Designing a Minibinder for an Archaeal DUF4325 Protein

A site that mixes exposed hydrocarbon with polar groups poses a chemical problem: a binder must cover the greasy parts while replacing the hydrogen bonds that their neighbours make with water. One such site lies on a DUF4325 domain-containing protein from Archaea, where loop leucines sit among serines, asparagines and charged side chains.

The target sequence is: MLTSIHKKKKIQLAEFISKNLLLRNSADELFNHINNLKTNKITIDFDRIQSVTRAFTHQYLINKKKSNKNIIDSNISPHVKNMFDLIEKTKSASQEVNIY

The starting binder is a helical protein of 71 residues: QTVEERVKDVIKQMKKQLSKMKKNKELMERIFDSLVKRIKKAAKNPDPAERLAIILAIIEEFDDALPENSN

Modelled complex:
């Protein structure tokens, strides 16, 4: 019943979007919601996520970096973490000059 | 959870994006109908890895066909 308290907001992605995180527009809709919240600290709960696409992950990470909110990812499974790490590594590699 | 449940969820998410479109909806509906047929055919593939790869490629095609969200 305490829906108006106050310092934190937790969003469960499996409920807000789906157990399957597929589309870039879904990441955009998520952050449209987040960025309109009055709270500054938002926990994004990845519990029960069964799959993520590269496209969703890429857009999620872009939107997270652009947001002024303090976004904390929780309950990230190993397979979701592997996708996050892959996308982060790819972005870094494309911006770096390979000397060797 | 099951292949059929996941396929239904994929189709549901695609339909949700179609319902929000203001322009080119008729074209996207034709694309959607074609993609749904391909998803259902792929769901019958007994090889789980091949099935997943095909369905993910179809989802990417749909995602790429959606206009940029510019609200």
């Amino acid at each position: 019943m305490l829906t108006s308290i106050h310092k934190k907001k937790k969003i469960q992605l499996a409920e807000f979007i789906s157990k399957n995180l597929l589309l870039r527009n879904s990441a955009d809709e998520l952050f449209n919601h987040i960025n309109n919240l009055k709270t500054n600290k938002i926990t994004i709960d990845f519990d029960r996520i069964q799959s993520v696409t590269r496209a969703f992950t890429h857009q999620y990470l872009i939107n997270k970096k652009k947001s002024n909110k303090n976004i904390i990812d929780s309950n990230i499974s190993p397979h979701v973490k592997n996708m996050f790490d892959l996308i982060e590594k790819t972005k870094s590699a494309s911006q770096e000059v390979n000397i060797y | 959870q099951t292949v059929e449940e996941r396929v239904k969820d994929v189709i549901k998410q695609m339909k949700k994006q179609l319902s929000k479109m203001k322009k080119n909806k008729e074209l996207m509906e034709r694309i959607f109908d074609s993609l749904v047929k391909r998803i259902k055919k792929a769901a019958k593939n007994p090889d789980p890895a091949e099935r997943l790869a095909i369905i993910l490629a179809i989802i990417e095609e749909f995602d790429d066909a959606l206009p940029e969200n510019s609200n």

All structures here are predictions, and every verdict on binding is computed from them rather than measured. Each variant is made from, and compared with, the parent sequence, meaning the best design so far.

The first variant combines Q13->K in binder helix 1 with F62->N in helix 3 and is predicted to bind far worse. In the parent sequence, Q13 hydrogen-bonds to target S18 and the backbone of target N20 while resting against target L22, and F62 lies against target L23. The variant has no reliable docking position. Lysine cannot accept hydrogen bonds as glutamine does, and asparagine lacks phenylalanine's broad nonpolar face, so either mutation could be responsible.

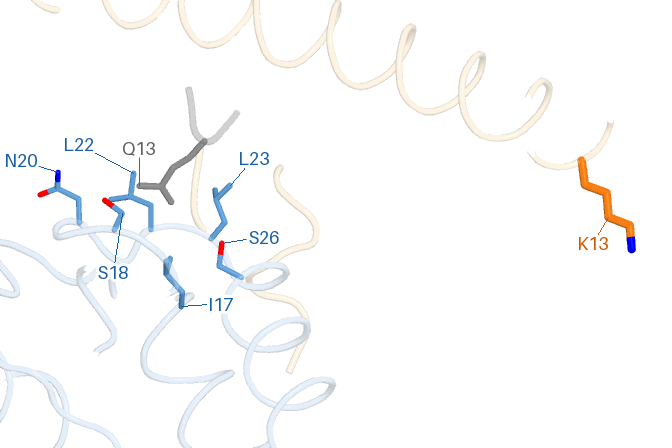
Q13->K overlaid on the parent's pose near target S18, N20 and L22, with the old side chain gray, the new one orange and target residues blue. Here and below, any dashes link polar atoms that lie close in one sampled model; the text counts only contacts that most of the models share.

Pairing L56->I with F62->E, both in helix 3, is expected to give a much weaker binder. L56 only grazes target T53 in the parent, and the variant cannot be placed with confidence. Putting a charge where F62 meets target L23 is a plausible cause, although the branching of isoleucine close to the backbone may also matter.

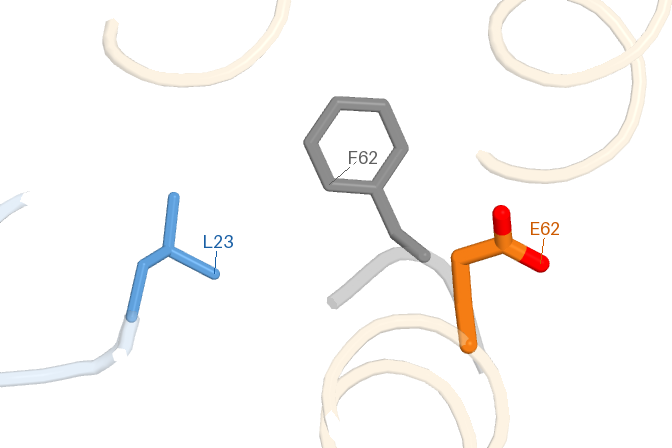
F62->E overlaid on the parent's pose beside target L23.

K16->R in helix 1, together with L56->H, is predicted to boost binding. Whereas K16 hardly reaches target E29, R16 forms a salt bridge with it. H56 likewise turns a marginal contact with target T53 into close packing, and binder Q17 gains contact with target L23. The broad guanidinium group and flat imidazole ring probably fit their partners better, though their contributions cannot be separated. Both mutations enter the parent sequence.

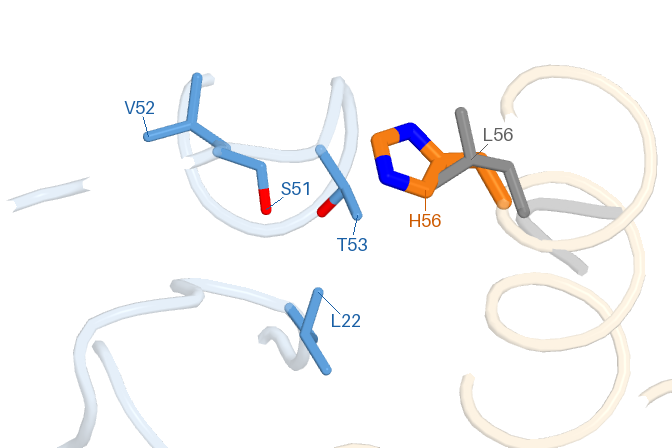
L56->H with target L22, S51, V52 and T53.

The single mutation I59->V in helix 3 is predicted to be advantageous. Both side chains sit against target L22, so the differences appear elsewhere. Binder R6 gains a hydrogen bond to target N20, H56 gains one to target S51, and binder L52 settles against that same serine, while F62 leaves target L23. Removing a methyl group may let the helices seat more closely against the target's loops. V59 is carried forward.

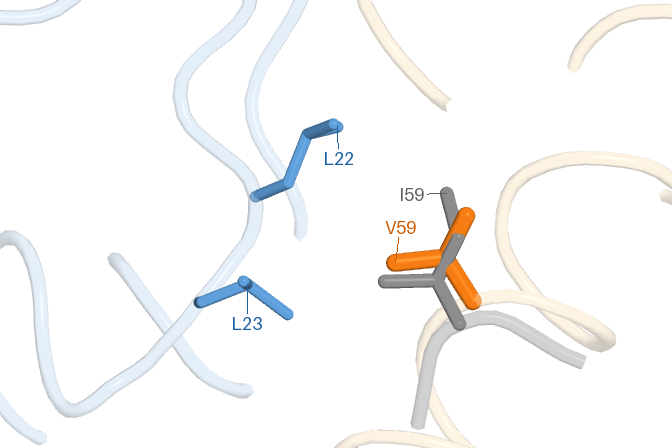
I59->V beside target L22 and L23.

With Q17->P in helix 1 and N69->Y in helix 3, predicted binding is essentially unchanged. Proline keeps glutamine's contact with target L23 and N25 but loses the hydrogen bond to N25. Where N69 simply leans on target R24, tyrosine covers target R24 and N25 and hydrogen-bonds to their backbone and to target D28. These gains may offset the lost bond and proline's strain on a helix. Neither mutation is kept.

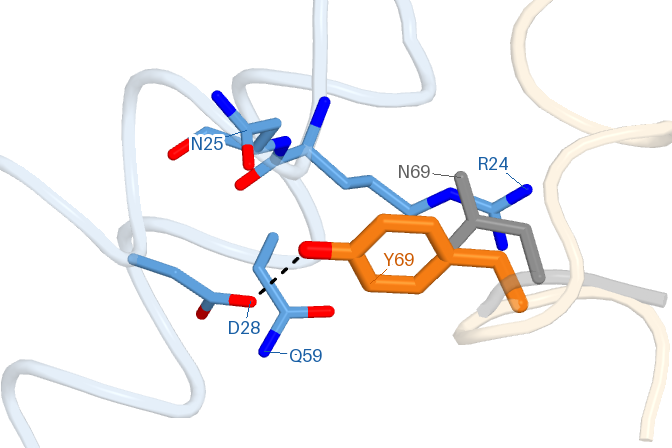
N69->Y with target R24, N25 and D28.

H56->G is predicted to be severely damaging. Glycine has no side chain to replace histidine's hydrogen bond to target S51 or its fit against target T53. The losses spread: binder R6, L52 and E60 give up interactions with target N20, S51 and T53, respectively, although F62 returns to target L23. Histidine thus appears to anchor this part of the interface, and flexible glycine may also loosen helix 3.

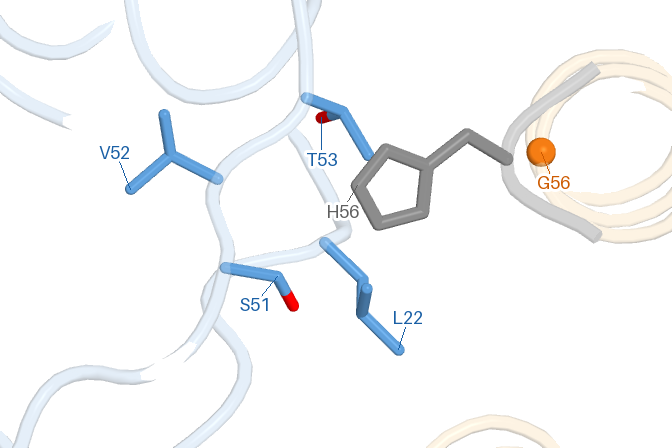
H56->G with target S51, V52 and T53.

A variant carrying Q13->M and K20->E, both in helix 1, is expected to be a far weaker binder. No dependable complex emerges, so the explanation rests on the parent's contacts. Methionine is close to glutamine in size but cannot reproduce its hydrogen bonds to target S18 and N20. Glutamate would turn the salt bridge between binder K20 and target E29 into a likely repulsion.

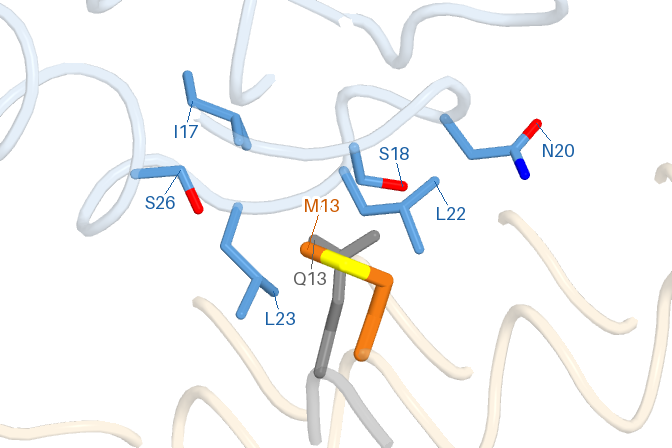
Q13->M near target S18, N20 and L22.

Introducing H56->N and V59->D is predicted to diminish binding sharply. Here too the binder's placement is uncertain. Asparagine may be too small to bridge target S51 and T53 as histidine does, and aspartate would press a charge against target L22 in place of valine's hydrocarbon. Stripping water from a carboxylate without offering it a partner is generally costly.

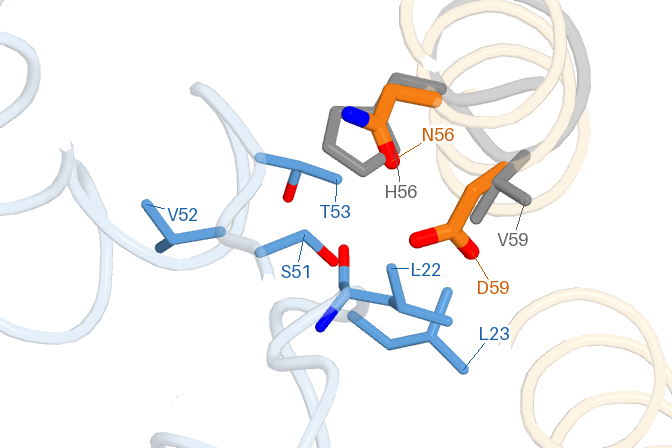
H56->N and V59->D overlaid on the parent's pose near target L22, L23, S51 and T53.

The reversion R16->K, combined with D63->H in helix 3, is predicted to bind much worse. Lysine fails to hold arginine's salt bridge to target E29. Histidine preserves aspartate's contact with target L23 and R24, including the backbone hydrogen bond, and even reaches target A55. However, target R24 loses its salt bridges to both binder position 63 and binder D64, while Q17 and E60 slip from target L23 and T53. The added contact apparently cannot make up for the lost charge pairing.

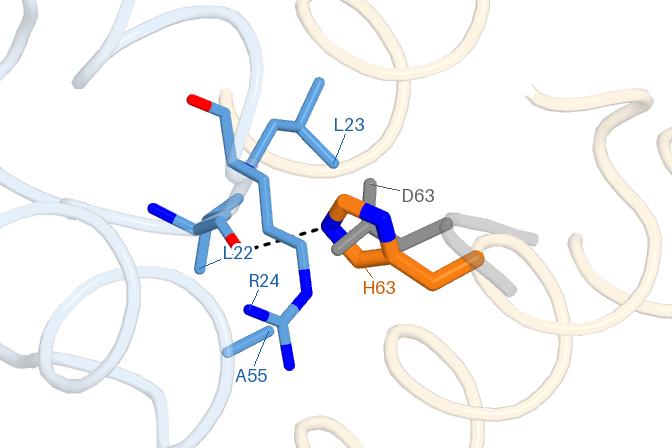
D63->H with target L23, R24 and A55.

Q17->T and N69->K are predicted to be tolerated, with no clear gain. The shorter threonine loses the hydrogen bond to target N25 and only skims that residue and target L23. Lysine exchanges contact with target R24 for a faint approach to target D28. Elsewhere, F62 regains target L23 and R6 loses its bond to target N20. The original contacts at binder positions 17 and 69 seem dispensable, and the parent sequence stands.

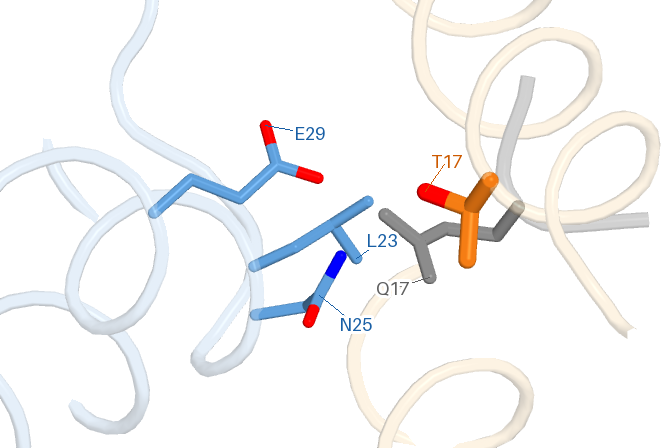
Q17->T near target L23, N25 and E29.

Together, Q13->S and D63->P are predicted to be highly damaging. Serine still hydrogen-bonds to target S18 and N20 but no longer covers target L22. Proline touches target T53 instead of L23 and R24, forfeiting aspartate's salt bridge and backbone hydrogen bond. The whole binder shifts: its M14 meets target L22 and R16 reaches the backbone of target E15 and I17, while its Q1 and D9 lose bonds to target N20 and S18. Lost charge, a distorted helix and a shorter side chain could all contribute.

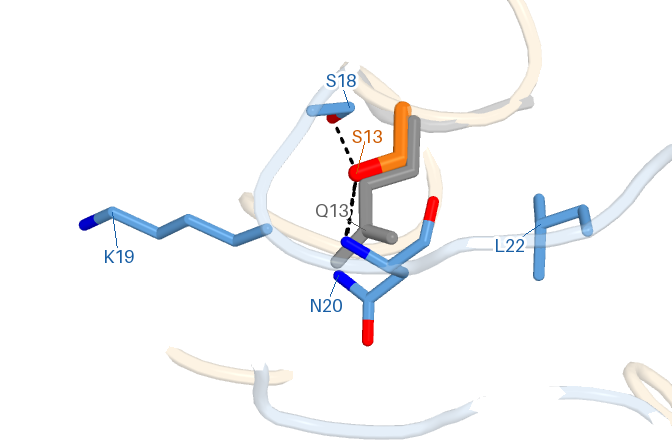
Q13->S near target S18, N20 and L22, with the old binder overlaid on the new pose.

The helix 1 mutations R6->H and Q13->H leave predicted binding about level. H6 loses arginine's hydrogen bond to target N20, and binder L52 parts from target S51. H13 gives up the bond to target S18 but retains both the bond to the target N20 backbone and the contact with target L22. This suggests that a polar side chain of sufficient bulk can stand in for glutamine. The variant is not adopted.

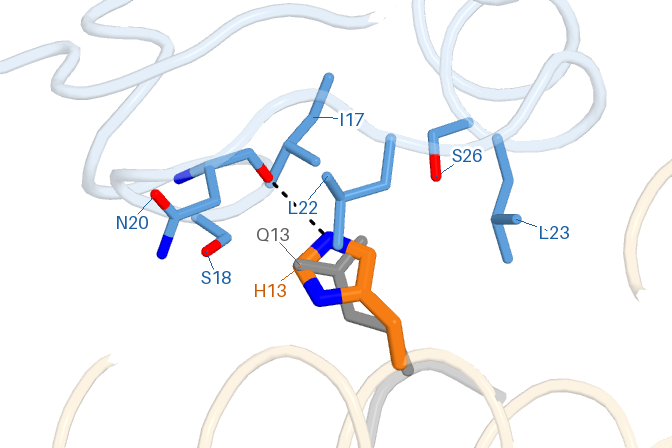
Q13->H with target S18, N20 and L22.

E60->D in helix 3 is predicted to be neutral. Glutamate lies against target T53 and A55 and hydrogen-bonds to the backbone of target R54 and A55, whereas the shorter aspartate scarcely reaches this patch. The contacts do not explain why so little changes. The parent sequence keeps E60.

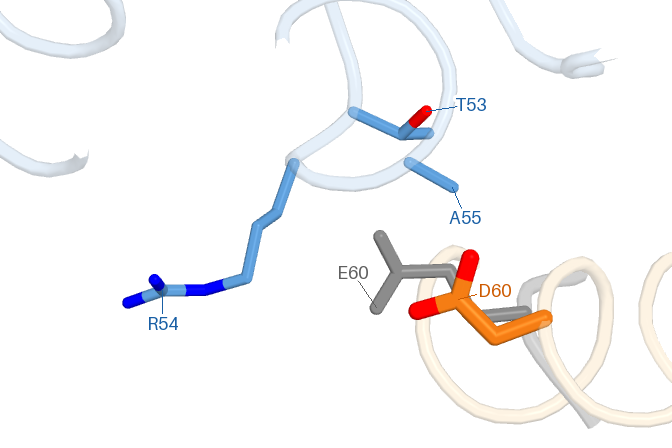
E60->D beside target T53, R54 and A55.

The variant with Q17->E and P67->M is expected to be a stronger binder. Glutamate preserves glutamine's contact with target L23 and N25 and its hydrogen bond to N25, although it brings a like charge near target E29. Toward the end of helix 3, where proline makes no lasting contact, methionine lies against target R24 as binder N69 withdraws. Methionine may cover the arginine's hydrocarbon stem and steady the helix, but neither mutation is tested alone. Both join the parent sequence.

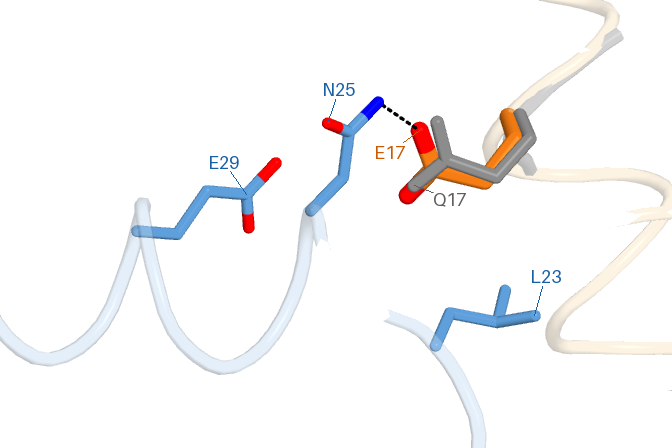
Q17->E with target L23, N25 and E29.

L52->I in helix 3 is predicted to bind about as well as its parent. Leucine's contact with target S51 disappears, and isoleucine finds no steady replacement. A hydrocarbon resting on a small polar residue probably contributes little. L52 stays.

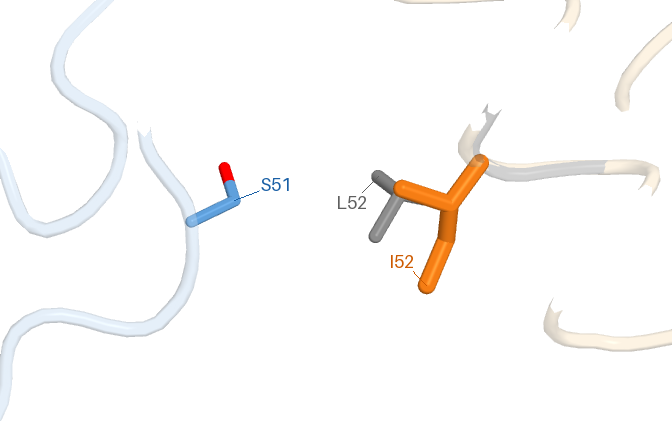
L52->I beside target S51.

R16->Y is predicted to be tolerated without improving binding. Tyrosine replaces the salt bridge to target E29 with a hydrogen bond and close packing against the same residue. The two ways of engaging this glutamate appear comparable, perhaps because binder K20 still supplies a positive charge. R16 is retained.

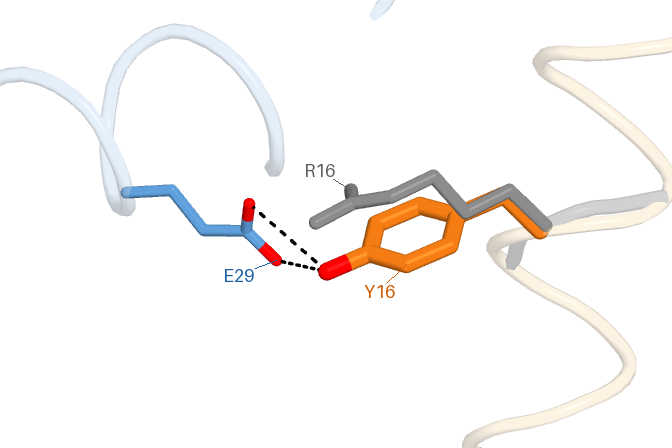
R16->Y beside target E29.

The best design overall carries K16->R, Q17->E, L56->H, I59->V and P67->M, and it is predicted to bind far better than the starting binder, with a confidently modelled interface.

Its sequence is: QTVEERVKDVIKQMKRELSKMKKNKELMERIFDSLVKRIKKAAKNPDPAERLAIIHAIVEEFDDALMENSN

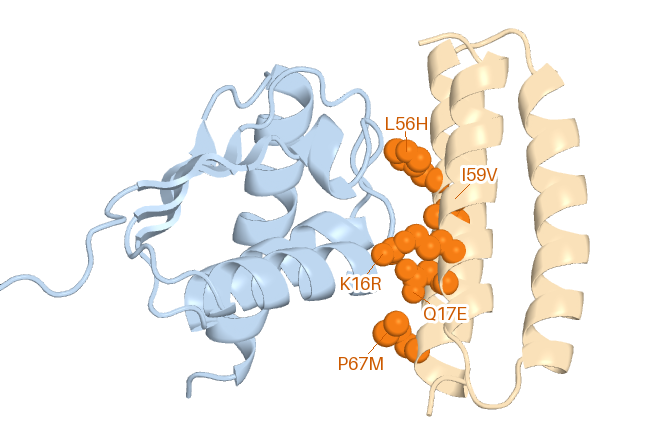
The final complex, with the target pale blue, the binder pale orange and side chains that differ from the start shown as orange spheres.

For this target, the predictions favor a binder that covers the exposed leucines and surrounds them with matched polar groups. Target L22 is met by nonpolar V10 and V59, with valine preferred to isoleucine at 59, and by a hydrogen-bonding glutamine or histidine at binder position 13. Histidine at 56 suits target S51 and T53. Arginine or tyrosine at 16 and lysine at 20 engage target E29, while binder D63, D64 and M67 offer target R24 both negative charge and nonpolar cover. Binder positions 6, 17, 52, 60 and 69 appear more forgiving.

The predictions most directly disfavor glycine at binder position 56. With less certainty, because these mutations come in pairs, they also argue against a charge at 59, an acid at 20, loss of the acid at 63, lysine, methionine or serine at 13, and polar replacements for F62.